# Designing a minibinder for a Gilvimarinus transposase

Target, a Gilvimarinus transposase (possibly one domain): MDAIPVGLPTKPKKRNHYTCELKQHTLALLEDGLTPAQVAKQTGVRESNIYRWRREFMAQSVAAMDELQRELKRLRQENTALKNRLKALQQAPA

Starting binder: SEESERAKDMYQNRLMALGSQILKLRDIRKDLDDTGDYEMAASIEAALESLMSEFSSTLKDLKSA

This is the structural model for those sequences.
Amino acid sequence: MDAIPVGLPTKPKKRNHYTCELKQHTLALLEDGLTPAQVAKQTGVRESNIYRWRREFMAQSVAAMDELQRELKRLRQENTALKNRLKALQQAPA
Amino acid sequence: SEESERAKDMYQNRLMALGSQILKLRDIRKDLDDTGDYEMAASIEAALESLMSEFSSTLKDLKSA
């Protein structure tokens, strides 16, 4: 009777296209202070996806902070070294 | 408890806002490096350090809540 099964997944790779724009929107709503439950109700996205996307964003933010801290430390060290070299040149090298 | 859940939601919302601000200022700083506006870049770097400190503190509070 039902010769063709309904619900066979025929679009295994389409989630990324649909979710990129929607993901940005859901993260913006979270940034505005909505809870994952409120965002799920407003957007139609499953609450579990919203929790996962929040977790991924937090990991991204931590990684960005680690990189920034290293870069800012390098800039401070380079600035100090340049100041020392300028001071040495002003003192008439031996 | 309801108090603990509200505290966790507050910390999560704050972390989202801080993370977004950090990422935006990071991108602005990169653009300023190309233009040589060193005074503005230094101001942004100071703001980034403040935001990153608050992010780290807030994350610690979330884990304790």

All structures and binding outcomes here are computed predictions, with no measured affinities behind them.

## Ala17 to Ser, Ser20 to Leu, Phe55 to Ala

For this variant, we'd expect much weaker binding than for the starting design. It could not be reliably placed on the target. Binder Ala17 had grazed target Glu31, and Ser20 had hydrogen-bonded to it, which leucine's side chain cannot do. Binder Phe55 had covered target Ser61, Val62 and Met65, a patch too broad for alanine. Either loss may have mattered.

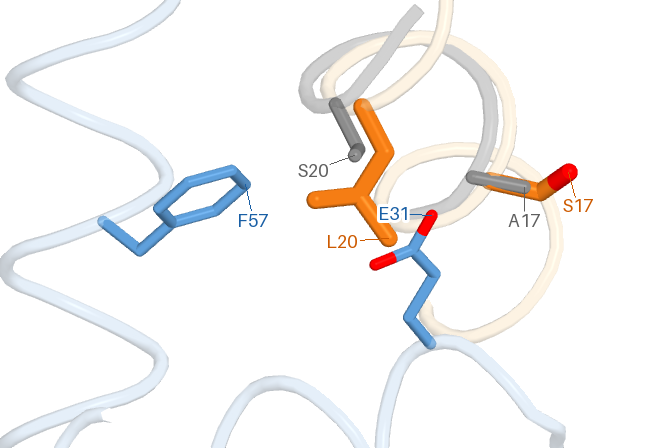
Ser20 to Leu and Ala17 to Ser, overlaid on the earlier pose near target Glu31 and Phe57, with old side chains gray, new ones orange and target residues blue. Dashes in these pictures mark polar contacts in a single prediction; a bond that most other predictions lack is treated as absent in the text.

## Asn13 to Trp, Leu15 to Asp, Glu49 to Arg

On this prediction, these swaps would make binding far weaker. No dependable pose emerged. Binder Asn13 had hydrogen-bonded to the backbone of target Gly33, Leu15 had touched target Met58, and Glu49 had formed a salt bridge with target Arg76. Bulk beside a loop, charge against methionine and repulsion between arginines were all plausible causes.

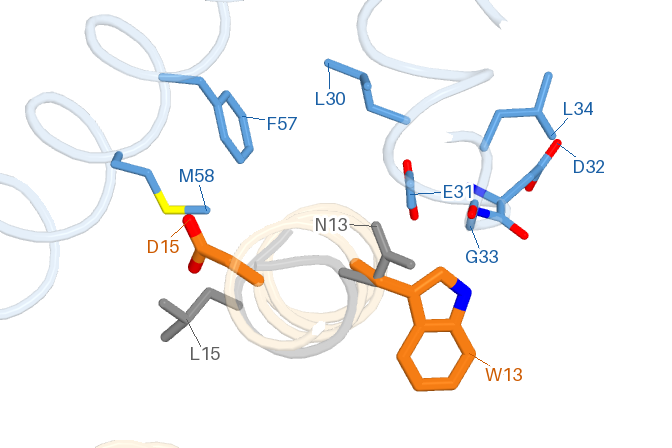
Asn13 to Trp and Leu15 to Asp, overlaid on the earlier pose near target Gly33 and Met58.

## Ser20 to Thr, Asp33 to Arg, Met52 to Phe

The predicted binding outlook for this trio was positive. Binder Thr20 kept the hydrogen bond to target Glu31, and Phe52 took over methionine's contacts with target Met65, Leu68 and Gln69. Binder Asp33 had sat near the like charge of target Glu71, whereas Arg33 brushed target Leu75. Less repulsion or a broader hydrophobic face may have helped. All three swaps were carried forward.

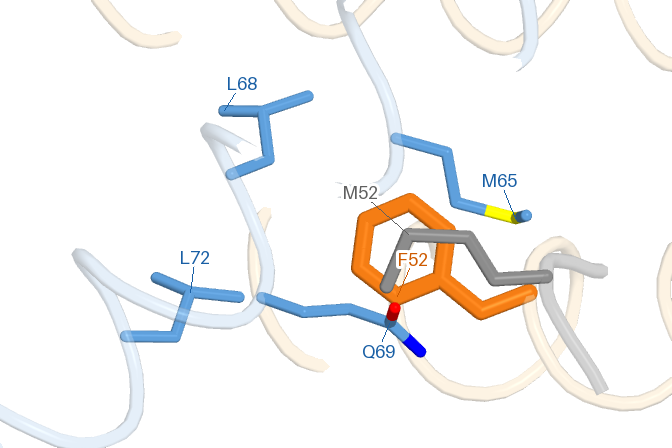
Met52 to Phe beside target Met65, Leu68 and Gln69.

## Leu15 to Pro

One would expect this variant to bind far more weakly than the best design so far. Binder Leu15 had rested against target Met58, but with proline the model found no convincing arrangement. Proline lacks a backbone amide hydrogen and probably disrupted the binder's first helix.

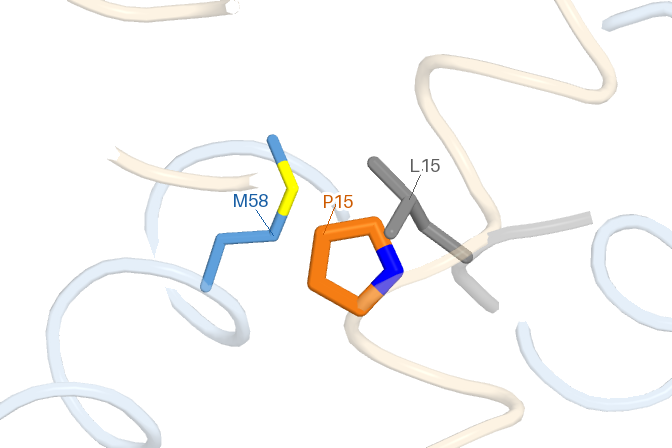
Leu15 to Pro beside target Met58.

## Asn13 to Ser

With serine here, we'd expect stronger binding than for the best design so far. Binder Asn13 had by then only skimmed target Leu30, Gly33 and Leu34. Ser13 hydrogen-bonded to the backbone of Leu30, and binder Ala17 settled against target Glu31. The shorter side chain seemed to fit this helix end better, and it was kept.

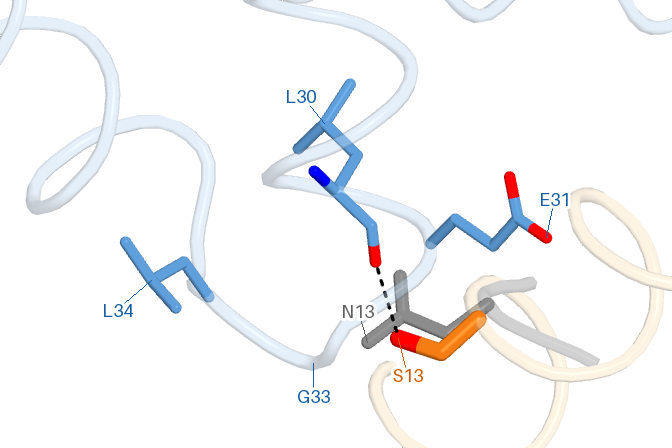
Asn13 to Ser near target Leu30, Glu31, Gly33 and Leu34.

## Leu15 to Met, Arg26 to His, Glu49 to Asp

Together, these swaps were predicted to weaken binding greatly. Binder Met15 and His26 still met target Met58 and Leu68, respectively. The shorter Asp49 kept the salt bridge to target Arg76 but lost target Leu72, and binder Leu23 left target Phe57 and Gln60. Poorer packing may have outweighed new polar bonds to target Arg54.

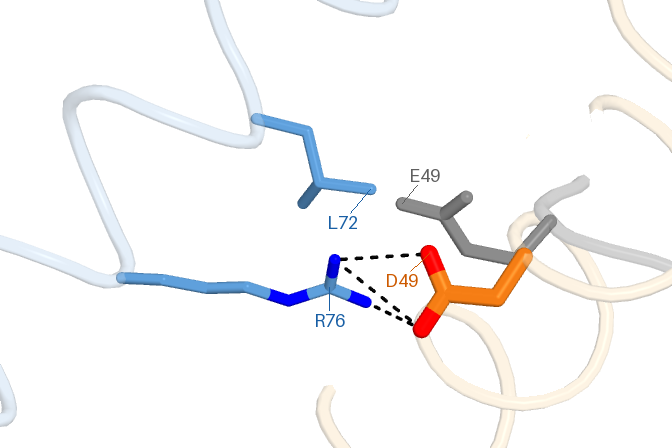
Glu49 to Asp near target Leu72 and Arg76.

## Glu49 to Met

The computed binding outlook for this swap was neutral. Binder Met49 kept the contact with target Leu72 but gave up the salt bridge to target Arg76. That bridge therefore seemed dispensable, at least with a long hydrophobic replacement. Glu49 stayed.

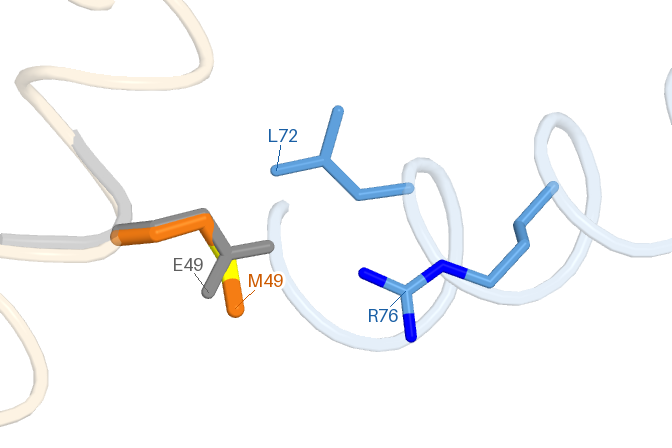
Glu49 to Met near target Leu72 and Arg76.

## Arg26 to Gln, Arg33 to Phe, Glu49 to Ala

One would expect this design to bind much more loosely than the best so far. Binder Gln26 still reached target Leu68, but neither Phe33 nor Ala49 held a lasting contact. Unlike methionine, alanine lost target Leu72 as well as Arg76. Binder Leu23 also left target Phe57 and Gln60, so the cost may have been shared.

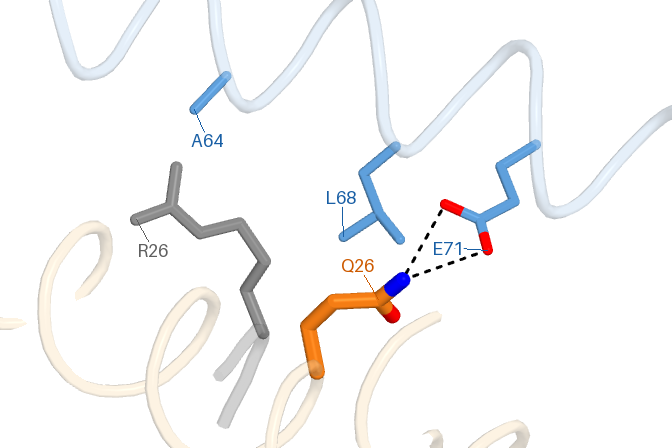
Arg26 to Gln near target Ala64, Leu68 and Glu71.

## Arg29 to Phe

For this variant, we'd expect weaker binding than for the best design so far. Binder Phe29 lay firmly against target Leu68, Glu71, Leu72 and Leu75, which arginine had only grazed. However, binder Leu48 lost target Leu68, Glu49 lost target Leu72, and Arg33 approached the like charge of target Arg74. In this setting, the ring apparently gained contact at its neighbors' expense.

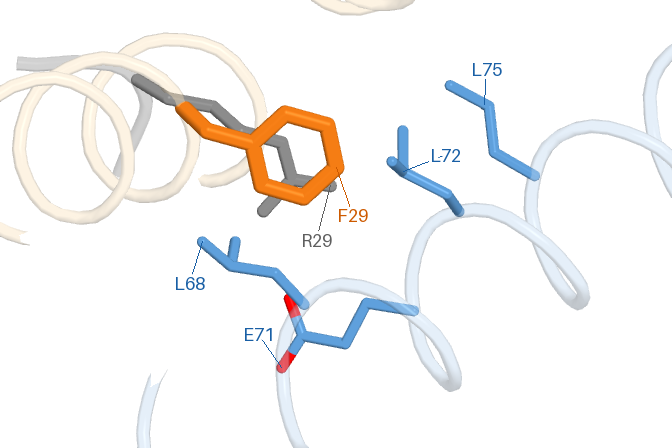
Arg29 to Phe beside target Leu68, Glu71, Leu72 and Leu75.

## Leu15 to Lys, Ala17 to Gly, Ser56 to Asn

On this prediction, the three swaps would weaken binding sharply. Binder Lys15 still touched target Met58, Gly17 had less contact with target Glu31 than alanine had, and Asn56 had more with target Met65 than serine had. These modest shifts did not explain the drop. Charge beside methionine, or glycine loosening the helix, might have contributed.

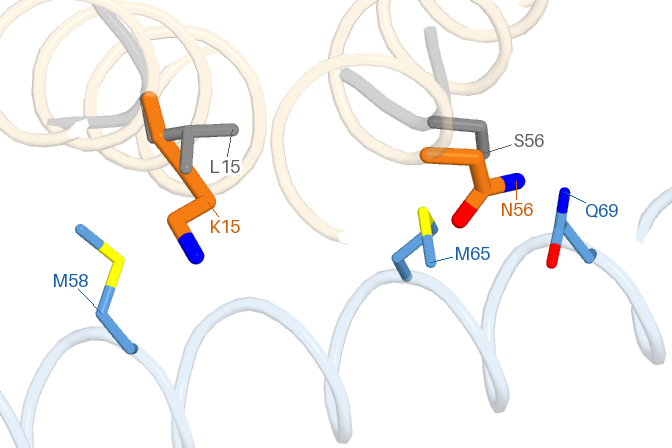
Leu15 to Lys and Ser56 to Asn near target Met58, Met65 and Gln69.

## Gly19 to Ala, Arg29 to Phe, Lys30 to Arg

Here the predicted binding outlook was favorable. Binder Gly19 had hardly reached target Phe57 and Ser61, whereas Ala19 nestled against target Met65, as did binder Ile22. Phe29 covered target Leu72 and Leu75, and Arg30 formed a salt bridge with target Glu71, where lysine had lacked a steady partner.

Since Phe29 alone had fared worse, the gain presumably depended on one or both accompanying swaps. All three were carried forward.

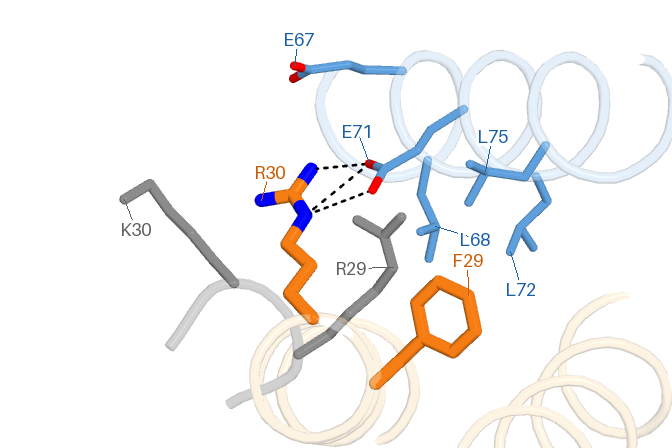
Arg29 to Phe and Lys30 to Arg near target Glu71, Leu72 and Leu75.

## Asp9 to Glu, Ala19 to Lys, Phe29 to Leu

One would expect this variant to bind far less tightly than the best design so far. Its placement was unreliable. Binder Asp9 had formed a salt bridge with target Arg54, and Phe29 had covered target Leu72 and Leu75. Those swaps were fairly conservative, making the long, charged Lys19 a suspect where alanine had met target Met65.

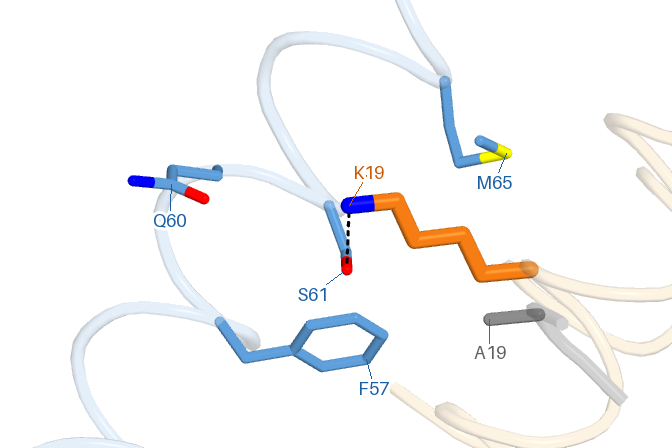
Ala19 to Lys near target Phe57, Ser61 and Met65.

## Leu15 to Tyr, Met16 to Arg, Phe52 to Trp

For this combination, we'd expect far weaker binding than for the best design so far. The binder took a different pose, with Tyr15 on target Leu82 instead of Met58, and neither Arg16 nor Trp52 in steady contact. Binder Met16 had sat among target Leu27, Leu30, Glu31, Arg54, Phe57 and Met58. That largely hydrophobic pocket probably suited arginine poorly, though the larger rings may also have interfered.

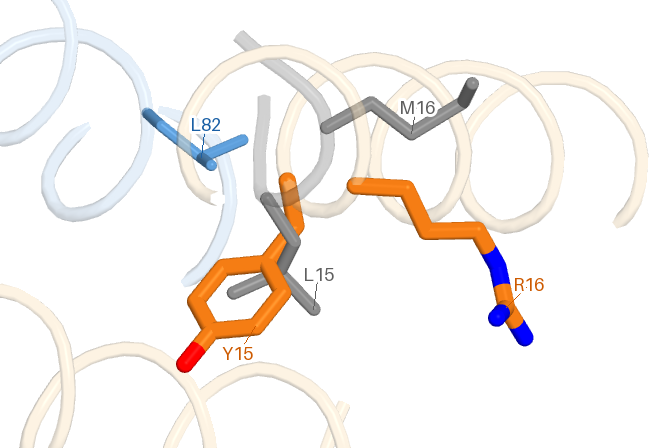
Met16 to Arg and Leu15 to Tyr near target Leu82, with the old binder overlaid on the new pose.

## Gln12 to Ile, Leu23 to Met, Phe55 to Tyr

As modelled, these swaps would leave binding about the same. Binder Ile12 still leaned on target Arg54. Met23 reached target Phe57 in place of Ser61, Ala64 and Met65, while Tyr55 kept target Met65 but lost Met58. Gains and losses may have balanced, and none of the swaps was kept.

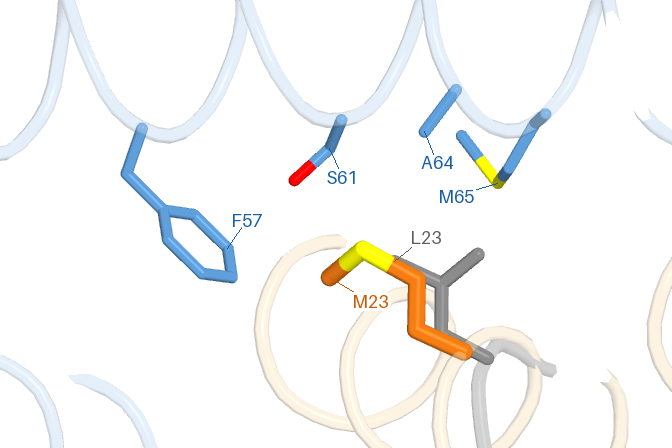
Leu23 to Met near target Phe57, Ser61, Ala64 and Met65.

## Leu15 to His

The computed binding outlook for histidine was negative. Binder His15 touched target Met58 just as leucine had, so the contacts did not explain the decline. A polar ring probably matched methionine less well than an aliphatic side chain did.

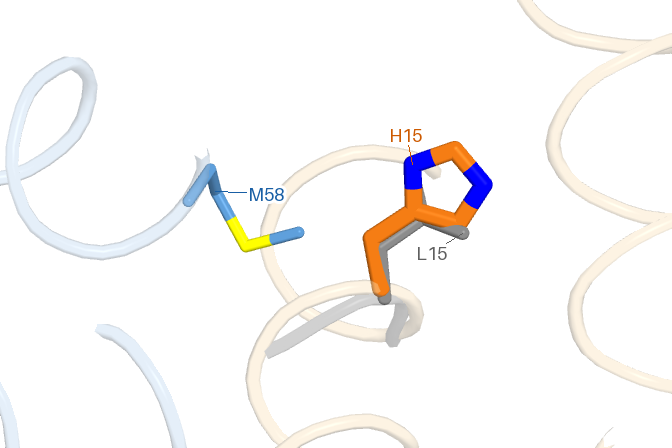
Leu15 to His beside target Met58.

## Arg26 to Ile, Arg30 to Thr, Phe52 to Gln

One would expect much weaker binding from this variant than from the best design so far. Binder Ile26 stayed on target Leu68, but Thr30 lost the salt bridge to target Glu71. Gln52 hydrogen-bonded to the backbone of target Met65 and kept Gln69, yet lost Leu68. The new bond apparently could not offset the lost charge pairing and hydrophobic cover.

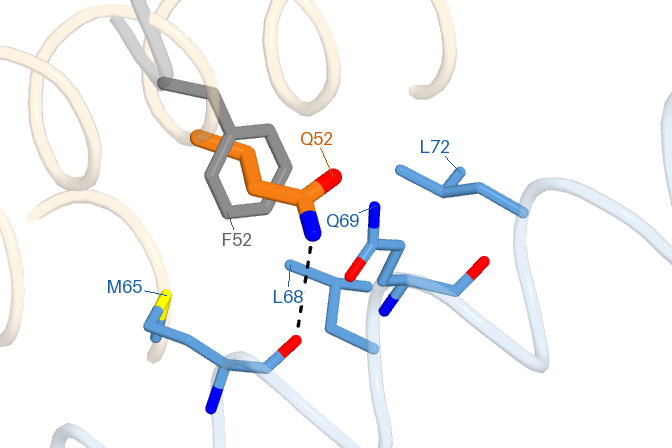
Phe52 to Gln near target Met65, Leu68 and Gln69.

## Gln12 to Ile, Met16 to Lys, Leu23 to Tyr

For this design, we'd expect much weaker binding than for the best so far. The pose shifted. Binder Lys16 formed a salt bridge with target Glu31 but lost Leu27, Leu30, Arg54 and Met58, and the hydrogen bonds from binder Ser13 and Thr20 disappeared. Tyr23 lay on target Met65 and Leu68, while Ile12 added target Met58 to Arg54. Ile12 had appeared in a neutral design, so Lys16 or Tyr23 seemed likelier causes.

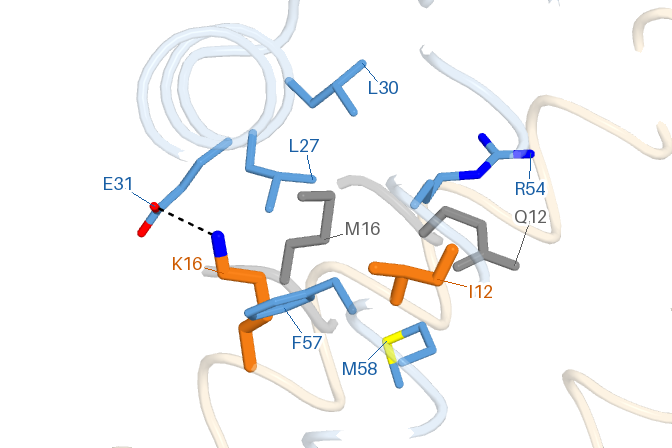
Met16 to Lys and Gln12 to Ile near target Leu27, Leu30, Glu31, Arg54, Phe57 and Met58.

## The final design

The best design overall carried Ser13, Ala19, Thr20, Phe29, Arg30, Arg33 and Phe52. It was predicted to bind far better than the starting design, with a confidently modelled interface.

Final sequence: SEESERAKDMYQSRLMALATQILKLRDIFRDLRDTGDYEMAASIEAALESLFSEFSSTLKDLKSA

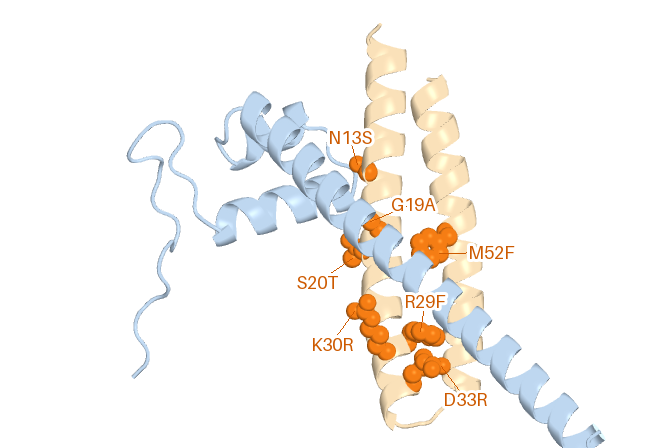
The final complex, with the target pale blue, the binder pale orange and side chains changed from the start as orange spheres.

## What this target wants

The predictions favored a hydrophobic core: binder Met16 in the pocket around target Leu27, Leu30 and Phe57, and Leu15 on target Met58. Binder Ala19, Ile22, Leu23, Phe52 and Phe55 surrounded target Met65, while Arg26, Leu48 and Phe52 covered target Leu68. Binder Phe29, on target Leu72 and Leu75, was favored only alongside Ala19 and Arg30.

Around this core, they favored small hydroxyl side chains at binder positions 13 and 20, bonding to the target's Leu30 backbone and Glu31. Complementary charges completed the interface, pairing binder Asp9 with target Arg54, Arg30 with target Glu71, and Glu45 and Glu49 with target Arg76, although position 49 also tolerated methionine.

The predictions argued against proline or histidine at binder position 15. Less certainly, because those swaps came in groups, they discouraged charges at 15, 16 or 19, short side chains at 30 or 49, and the loss of aromatic cover at 52 or 55.